Scientist: How does a small helical binder grip a surface where aromatic and aliphatic side chains lie among charged and polar ones? That is the problem at this site on the ferric uptake regulation protein.

The target sequence is: MAARATLTKNQQKVLEKLEAATGPLSAYTLLDQLRDEGFRAPLQVYRALESLMKDGFVHRLESLNAFVACSEPHDHSHHNHRMTAFAICDTCGQVTEISDETIGKRLDDWVGSTGFVAKKAVIEFRGTCAKCAAIAA

The starting binder is: SAARRRAIREQARENAEDLMEMLEGADSLSLIKMIYNFYLEMMEKFVKDMEELKPYGRRIERRIREAERREQ

The two are predicted to dock like this:
Amino acid sequence: MAARATLTKNQQKVLEKLEAATGPLSAYTLLDQLRDEGFRAPLQVYRALESLMKDGFVHRLESLNAFVACSEPHDHSHHNHRMTAFAICDTCGQVTEISDETIGKRLDDWVGSTGFVAKKAVIEFRGTCAKCAAIAA
Amino acid sequence: SAARRRAIREQARENAEDLMEMLEGADSLSLIKMIYNFYLEMMEKFVKDMEELKPYGRRIERRIREAERREQ
Repeated sequence: MAARATLTKNQQKVLEKLEAATGPLSAYTLLDQLRDEGFRAPLQVYRALESLMKDGFVHRLESLNAFVACSEPHDHSHHNHRMTAFAICDTCGQVTEISDETIGKRLDDWVGSTGFVAKKAVIEFRGTCAKCAAIAA
Repeated sequence: SAARRRAIREQARENAEDLMEMLEGADSLSLIKMIYNFYLEMMEKFVKDMEELKPYGRRIERRIREAERREQ
């Protein structure tokens, strides 16, 4: 709550749209949906998104060039070296955030054993969620 | 509706001009690619038949090629 209270008006509006969405939203879609909220130019959306991502409220889905609200935003305000992965349903747009210290540590150890110094990891699964798979069957 | 389609096309023209202003100040391949992704979505999902906006795409593509050459 306190970290969210420091957000600017534009940042709050973008975050609220992402929280209300049923799936990830692109910067273009955010601008379109926020037109009546004082957003007029793409730069306004990108500036808000950059701040929200820096502060851990929003994640970018690299495979979709779209954005999702973080399911545990307060944990990310005190960021540590956790791995975060995403499972994205291509049918309904549902995104499940997966965060696990054990898997993250094993990946860090594995990469580190090669001498590579990793600064970022992106893990995204594309597929069909259980709900959509059951409907298709 | 015709009115909604007209409004979308007018907004697309404004967005394209704003993207060109951002492109002029852009100094990284990453930012230029983000500008391009916005443009592509605008053209594909909402205004794909606007011929007048295609030159903007070509300008962005040229800037990407130039930035890629610098990083080689």

Colleague: All structures and outcomes here are computed predictions, with no laboratory measurement behind them. Initially, the binder's first helix lies against target Ala41, Pro42 and Leu43. Its second helix sets Phe38 among target Ala27, Tyr28, Leu31, Pro42 and Tyr46. Each design is compared with the parent, the best one so far.

Scientist: Does Asn15Trp, in the first helix, make the binder less sticky?

Colleague: No, it is predicted to become much stickier. Asparagine only grazes the target, whereas tryptophan packs against target Tyr28, Leu31, Arg35 and Pro42 and hydrogen-bonds to the Arg40 backbone. The large ring probably fills unused space while supplying a hydrogen-bond donor. This design becomes the parent.

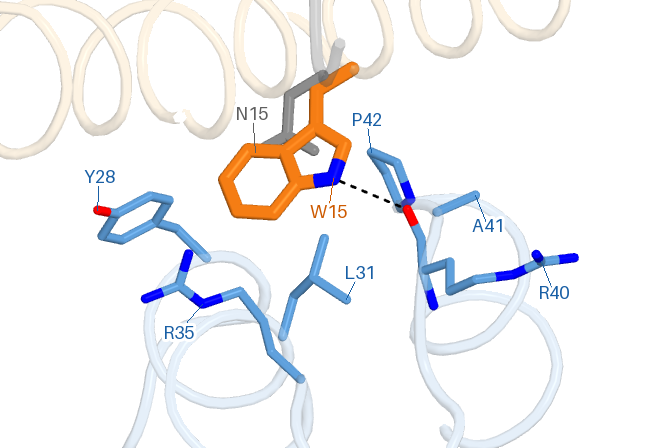
Asn15Trp near target Tyr28, Leu31, Arg40 and Pro42, with the old side chain gray, the new one orange and target residues blue. Only one of the repeated predictions is pictured each time, with dashes for its possible hydrogen bonds; a bond that most other predictions lack is treated as absent in the text.

Scientist: Are Phe38Leu, Glu41Phe and Lys45Arg, in the second helix, expected to enhance or reduce affinity?

Colleague: They are expected to reduce it sharply, with no reliable placement of the binder. All three original residues touch target Tyr28, and Glu41 also hydrogen-bonds to target Ser26. Shrinking the central Phe38 could leave a cavity, but the mutations come together, so the cause is uncertain.

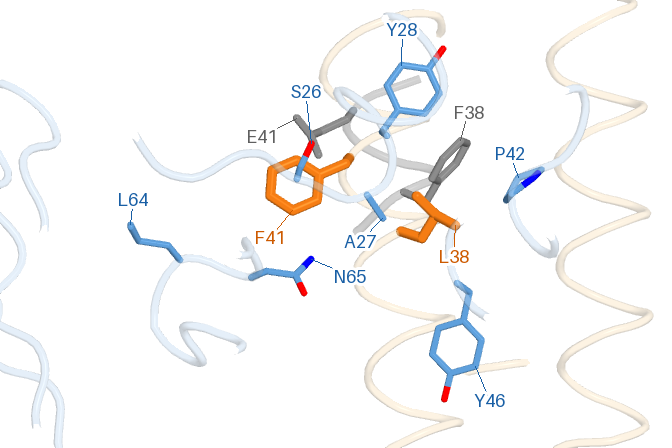
Phe38Leu and Glu41Phe near target Ser26, Tyr28, Pro42 and Tyr46.

Scientist: Does Phe46Asn, further along that helix, damage the interface?

Colleague: No, predicted binding benefits. Phenylalanine rests against target Tyr28 and Arg35, while asparagine hydrogen-bonds to Tyr28. Binder Glu41 gains a hydrogen bond to target Thr29, though binder Asp18 loses one to the target's Leu43 backbone. A small amide may suit this polar edge better. The mutation is kept.

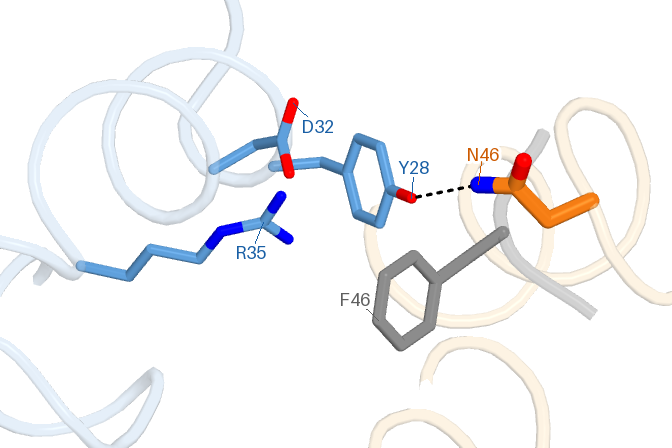
Phe46Asn beside target Tyr28, Asp32 and Arg35.

Scientist: Do Trp15Asn, Asp18Glu and Leu31Glu make the binder stickier?

Colleague: No, it is predicted to be far less sticky. Asn15 retains only the contact with target Pro42. Glu18 reaches further, to target Ala41 and Leu43, and binder position 31 has no lasting contact either way. Since this undoes the earlier gain, losing tryptophan is the likeliest cause.

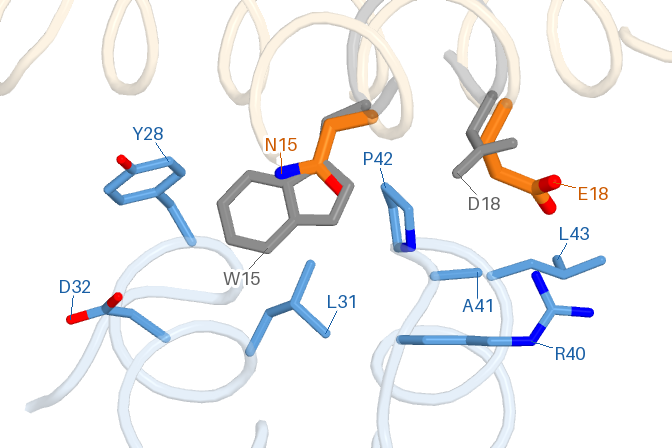
Trp15Asn and Asp18Glu near target Tyr28, Arg40, Pro42 and Leu43.

Scientist: With Asp18Glu, Met34Arg and Asn46Glu, does the grip loosen?

Colleague: Yes, the predicted grip is weaker. Glu18 adds contact with target Ala41. Arg34 keeps a backbone hydrogen bond to target Tyr46 but loses methionine's packing there. Glu46 still hydrogen-bonds to target Tyr28, yet brings negative charge close to target Asp32. Lost packing and repulsion could both contribute.

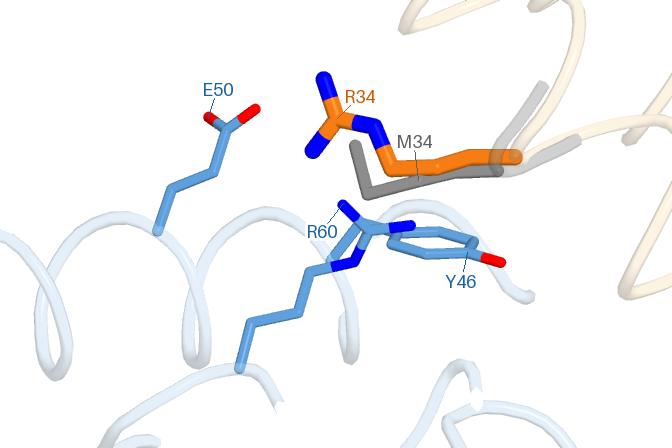
Met34Arg near target Tyr46, Glu50 and Arg60.

Scientist: Should Leu19Met, in the first helix, raise or lower affinity?

Colleague: It is expected to lower it greatly. Leucine sits against target Pro42, which methionine hardly reaches, and binder Asp18 regaining its hydrogen bond to target Leu43 does not compensate. Leucine's branched shape may fit the proline ring better than a flexible chain.

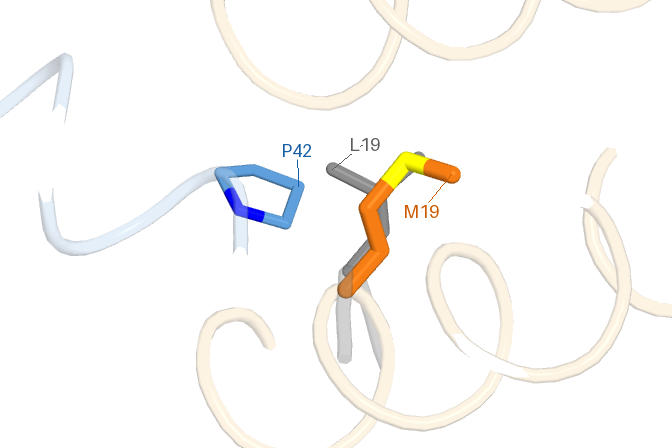
Leu19Met beside target Pro42.

Scientist: Do Met22Leu, Met34Ile and Phe38Tyr harm the interface?

Colleague: Yes, predicted binding suffers badly, and no dependable complex emerges. All three original residues pack against target Tyr46, and Met22 also covers target Pro42 and Leu43. Added branching or a buried hydroxyl might disturb that cluster, but their effects cannot be separated.

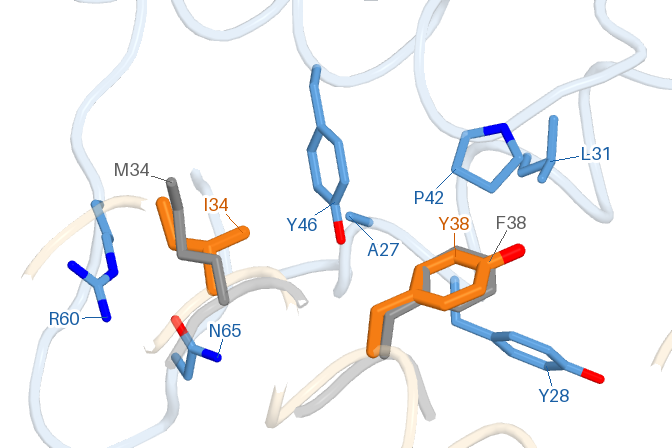
Phe38Tyr and Met34Ile near target Tyr28, Pro42, Tyr46 and Arg60.

Scientist: Does Glu41Phe alone make the binder stickier?

Colleague: No, it is predicted to be about equally sticky. Glutamate's hydrogen bonds to target Ser26 and Thr29 give way to packing against target Ser26, Tyr28 and Asn65. Binder Asn46 also loses its hydrogen bond. The exchange appears roughly even, and the parent stays.

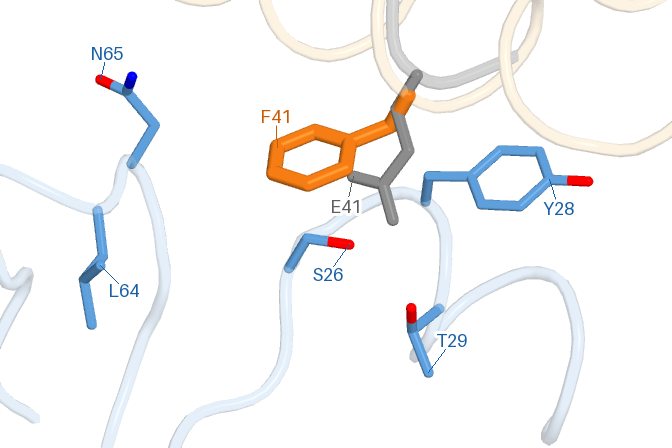
Glu41Phe among target Ser26, Tyr28, Thr29 and Asn65.

Scientist: With Asp18Ser, Leu19Trp and Met42Val, is the binder less sticky?

Colleague: Yes, far less in the prediction, which cannot settle on a pose. Binder Asp18 and Leu19 normally touch target Pro42, and binder Met42 touches target Tyr28. Tryptophan may crowd the proline while the shorter side chains give up contact, though none is isolated.

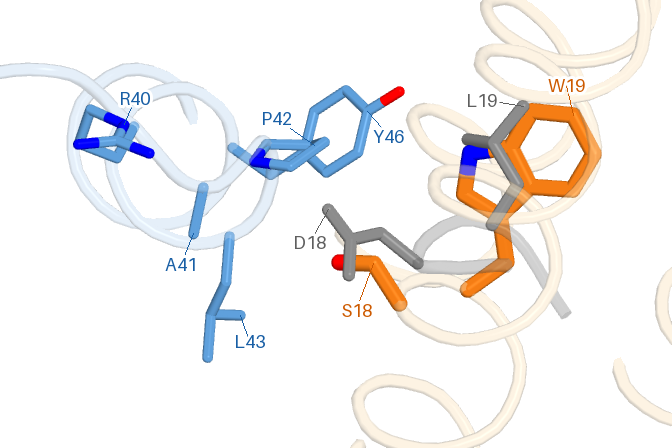
Asp18Ser and Leu19Trp near target Ala41, Pro42 and Leu43.

Scientist: Are Asp18Phe, Glu41Val and Met42Ser affinity-enhancing or affinity-reducing?

Colleague: They are expected to be strongly reducing, leaving the binder's position uncertain. Valine cannot reproduce Glu41's hydrogen bonds, serine offers little of Met42's packing on target Tyr28, and phenylalanine adds bulk beside target Pro42. Any of these could be responsible.

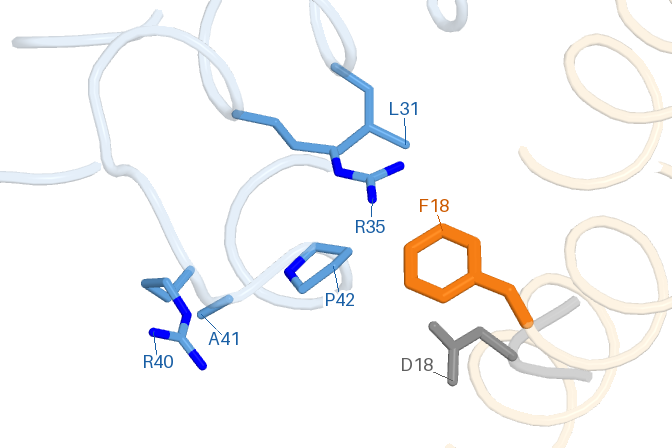
Asp18Phe near target Arg40, Ala41 and Pro42.

Scientist: Do Leu31Lys, Met34Trp and Glu41Phe, all in the second helix, damage the interface?

Colleague: No, predicted binding improves, and all three enter the parent. Lys31 packs against target Tyr46, where leucine has no steady contact. Trp34 trades methionine's contact with target Arg60 for packing across Ala27, Pro42, Val45 and Tyr46, while binder Phe38 loses touch with that tyrosine. Phe41 again meets target Ser26, Tyr28 and Asn65. Because it is neutral alone, the gain probably involves one or both of the other mutations.

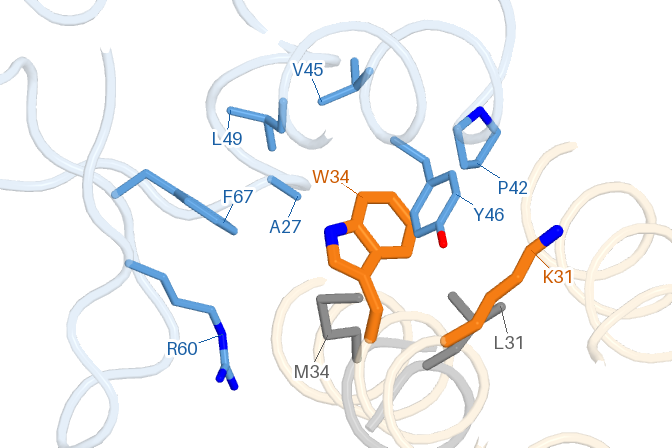
Met34Trp and Leu31Lys near target Ala27, Pro42, Val45 and Tyr46.

Scientist: Does Gln11Phe, in the first helix, tighten the grip?

Colleague: No, the predicted grip is much weaker, with no trustworthy pose. Glutamine merely brushes target Arg35, so its contacts do not explain a loss this large.

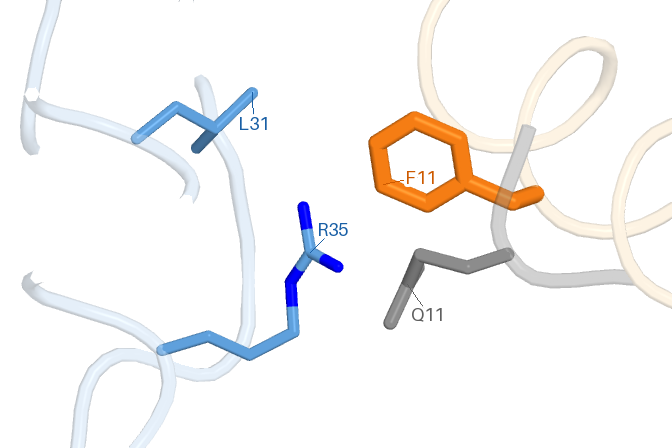
Gln11Phe near target Leu31 and Arg35.

Scientist: Does Trp34Arg make the binder less sticky?

Colleague: Yes, it is predicted to be much less sticky and has no reliable placement. Tryptophan covers a largely nonpolar patch around target Ala27, Val45 and Tyr46, which a slender, charged arginine probably covers poorly. This single mutation suggests that the parent depends on Trp34.

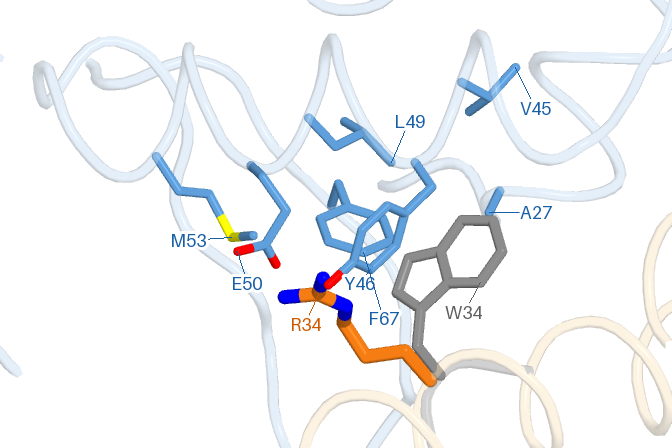
Trp34Arg overlaid on the parent's pose, near target Ala27, Val45, Tyr46 and Leu49.

Scientist: Is Leu19Tyr expected to enhance or reduce affinity?

Colleague: It is expected to reduce it severely, with no convincing complex. Aromatic rings often stack well on proline, but leucine's place against target Pro42 may not accommodate a long, rigid side chain.

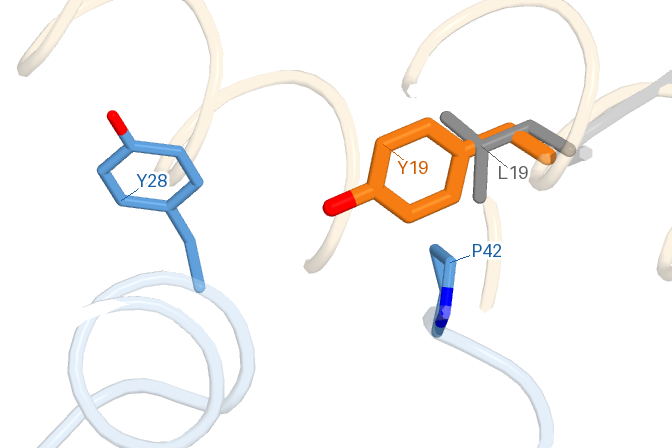
Leu19Tyr overlaid on the parent's pose, near target Tyr28 and Pro42.

Scientist: Does Leu19Phe hurt the interface?

Colleague: Yes, predicted binding suffers greatly. Phenylalanine still touches target Pro42, but the binder shifts. Its Trp15 leaves target Tyr28 and Leu31, and its Asp18 moves from target Pro42 to Leu43. A new salt bridge from binder Glu21 to target Arg47 and a hydrogen bond from binder Ser30 to target Arg60 do not compensate. Methionine, tyrosine and phenylalanine all fare poorly here, suggesting that shape matters more than hydrophobicity alone.

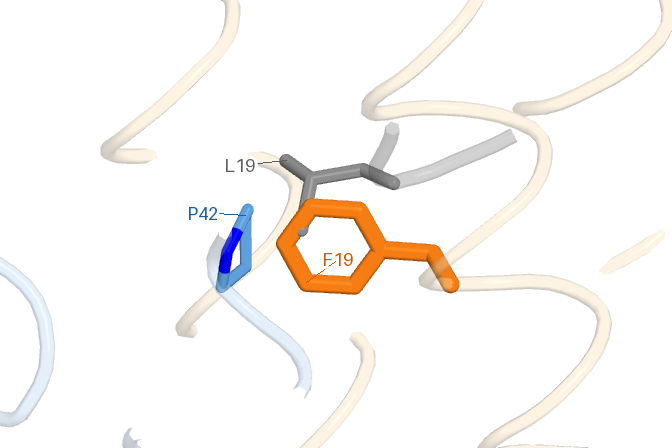
Leu19Phe beside target Pro42.

Scientist: Does Asn37Val, in the second helix, make the binder stickier?

Colleague: No, it is predicted to be far less sticky, without a settled pose. Asparagine packs against target Asn65 and hydrogen-bonds to it. Valine's side chain cannot make that bond and is also less suited to a helix, and either could matter.

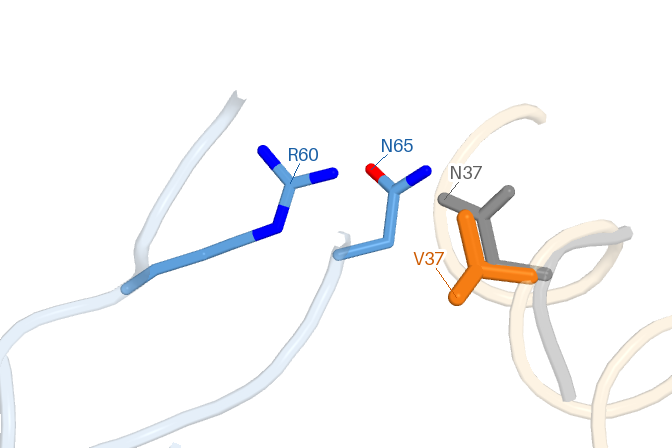
Asn37Val overlaid on the parent's pose, near target Arg60 and Asn65.

Scientist: Which design is best overall?

Colleague: The one carrying Asn15Trp, Leu31Lys, Met34Trp, Glu41Phe and Phe46Asn. Its interface is confidently modelled, and its predicted binding is far better than the starting binder's.

Its sequence is: SAARRRAIREQAREWAEDLMEMLEGADSLSKIKWIYNFYLFMMEKNVKDMEELKPYGRRIERRIREAERREQ

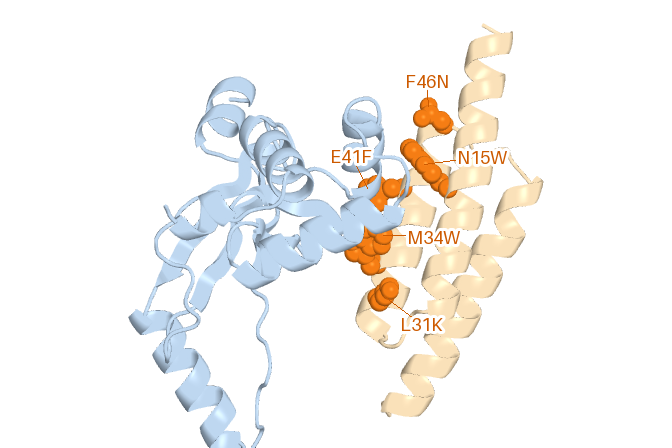
The final complex, with the target pale blue, the binder pale orange and side chains that differ from the start shown as orange spheres.

Scientist: So what does this target want from a binder?

Colleague: The predictions favor broad packing around target Tyr28, Pro42 and Tyr46. On the binder, that means tryptophan at 15, which also hydrogen-bonds to the target's Arg40 backbone, and tryptophan at 34 over the nonpolar patch. They favor leucine at 19 against the proline and asparagine at 37 to pair with target Asn65.

Binder Phe38 sits centrally, with Met22, Lys31, Met42 and Lys45 adding packing and Asp18 touching the proline, although none of these is varied alone. Position 41 accepts glutamate or phenylalanine. Position 46 prefers asparagine to phenylalanine, even though it makes no steady contact in the final model.

The predictions argue against methionine or aromatics at binder position 19, arginine at 34, valine at 37 and phenylalanine at 11, and more tentatively against negative charge near target Asp32. Extra bulk seems to help only where the target has room for it.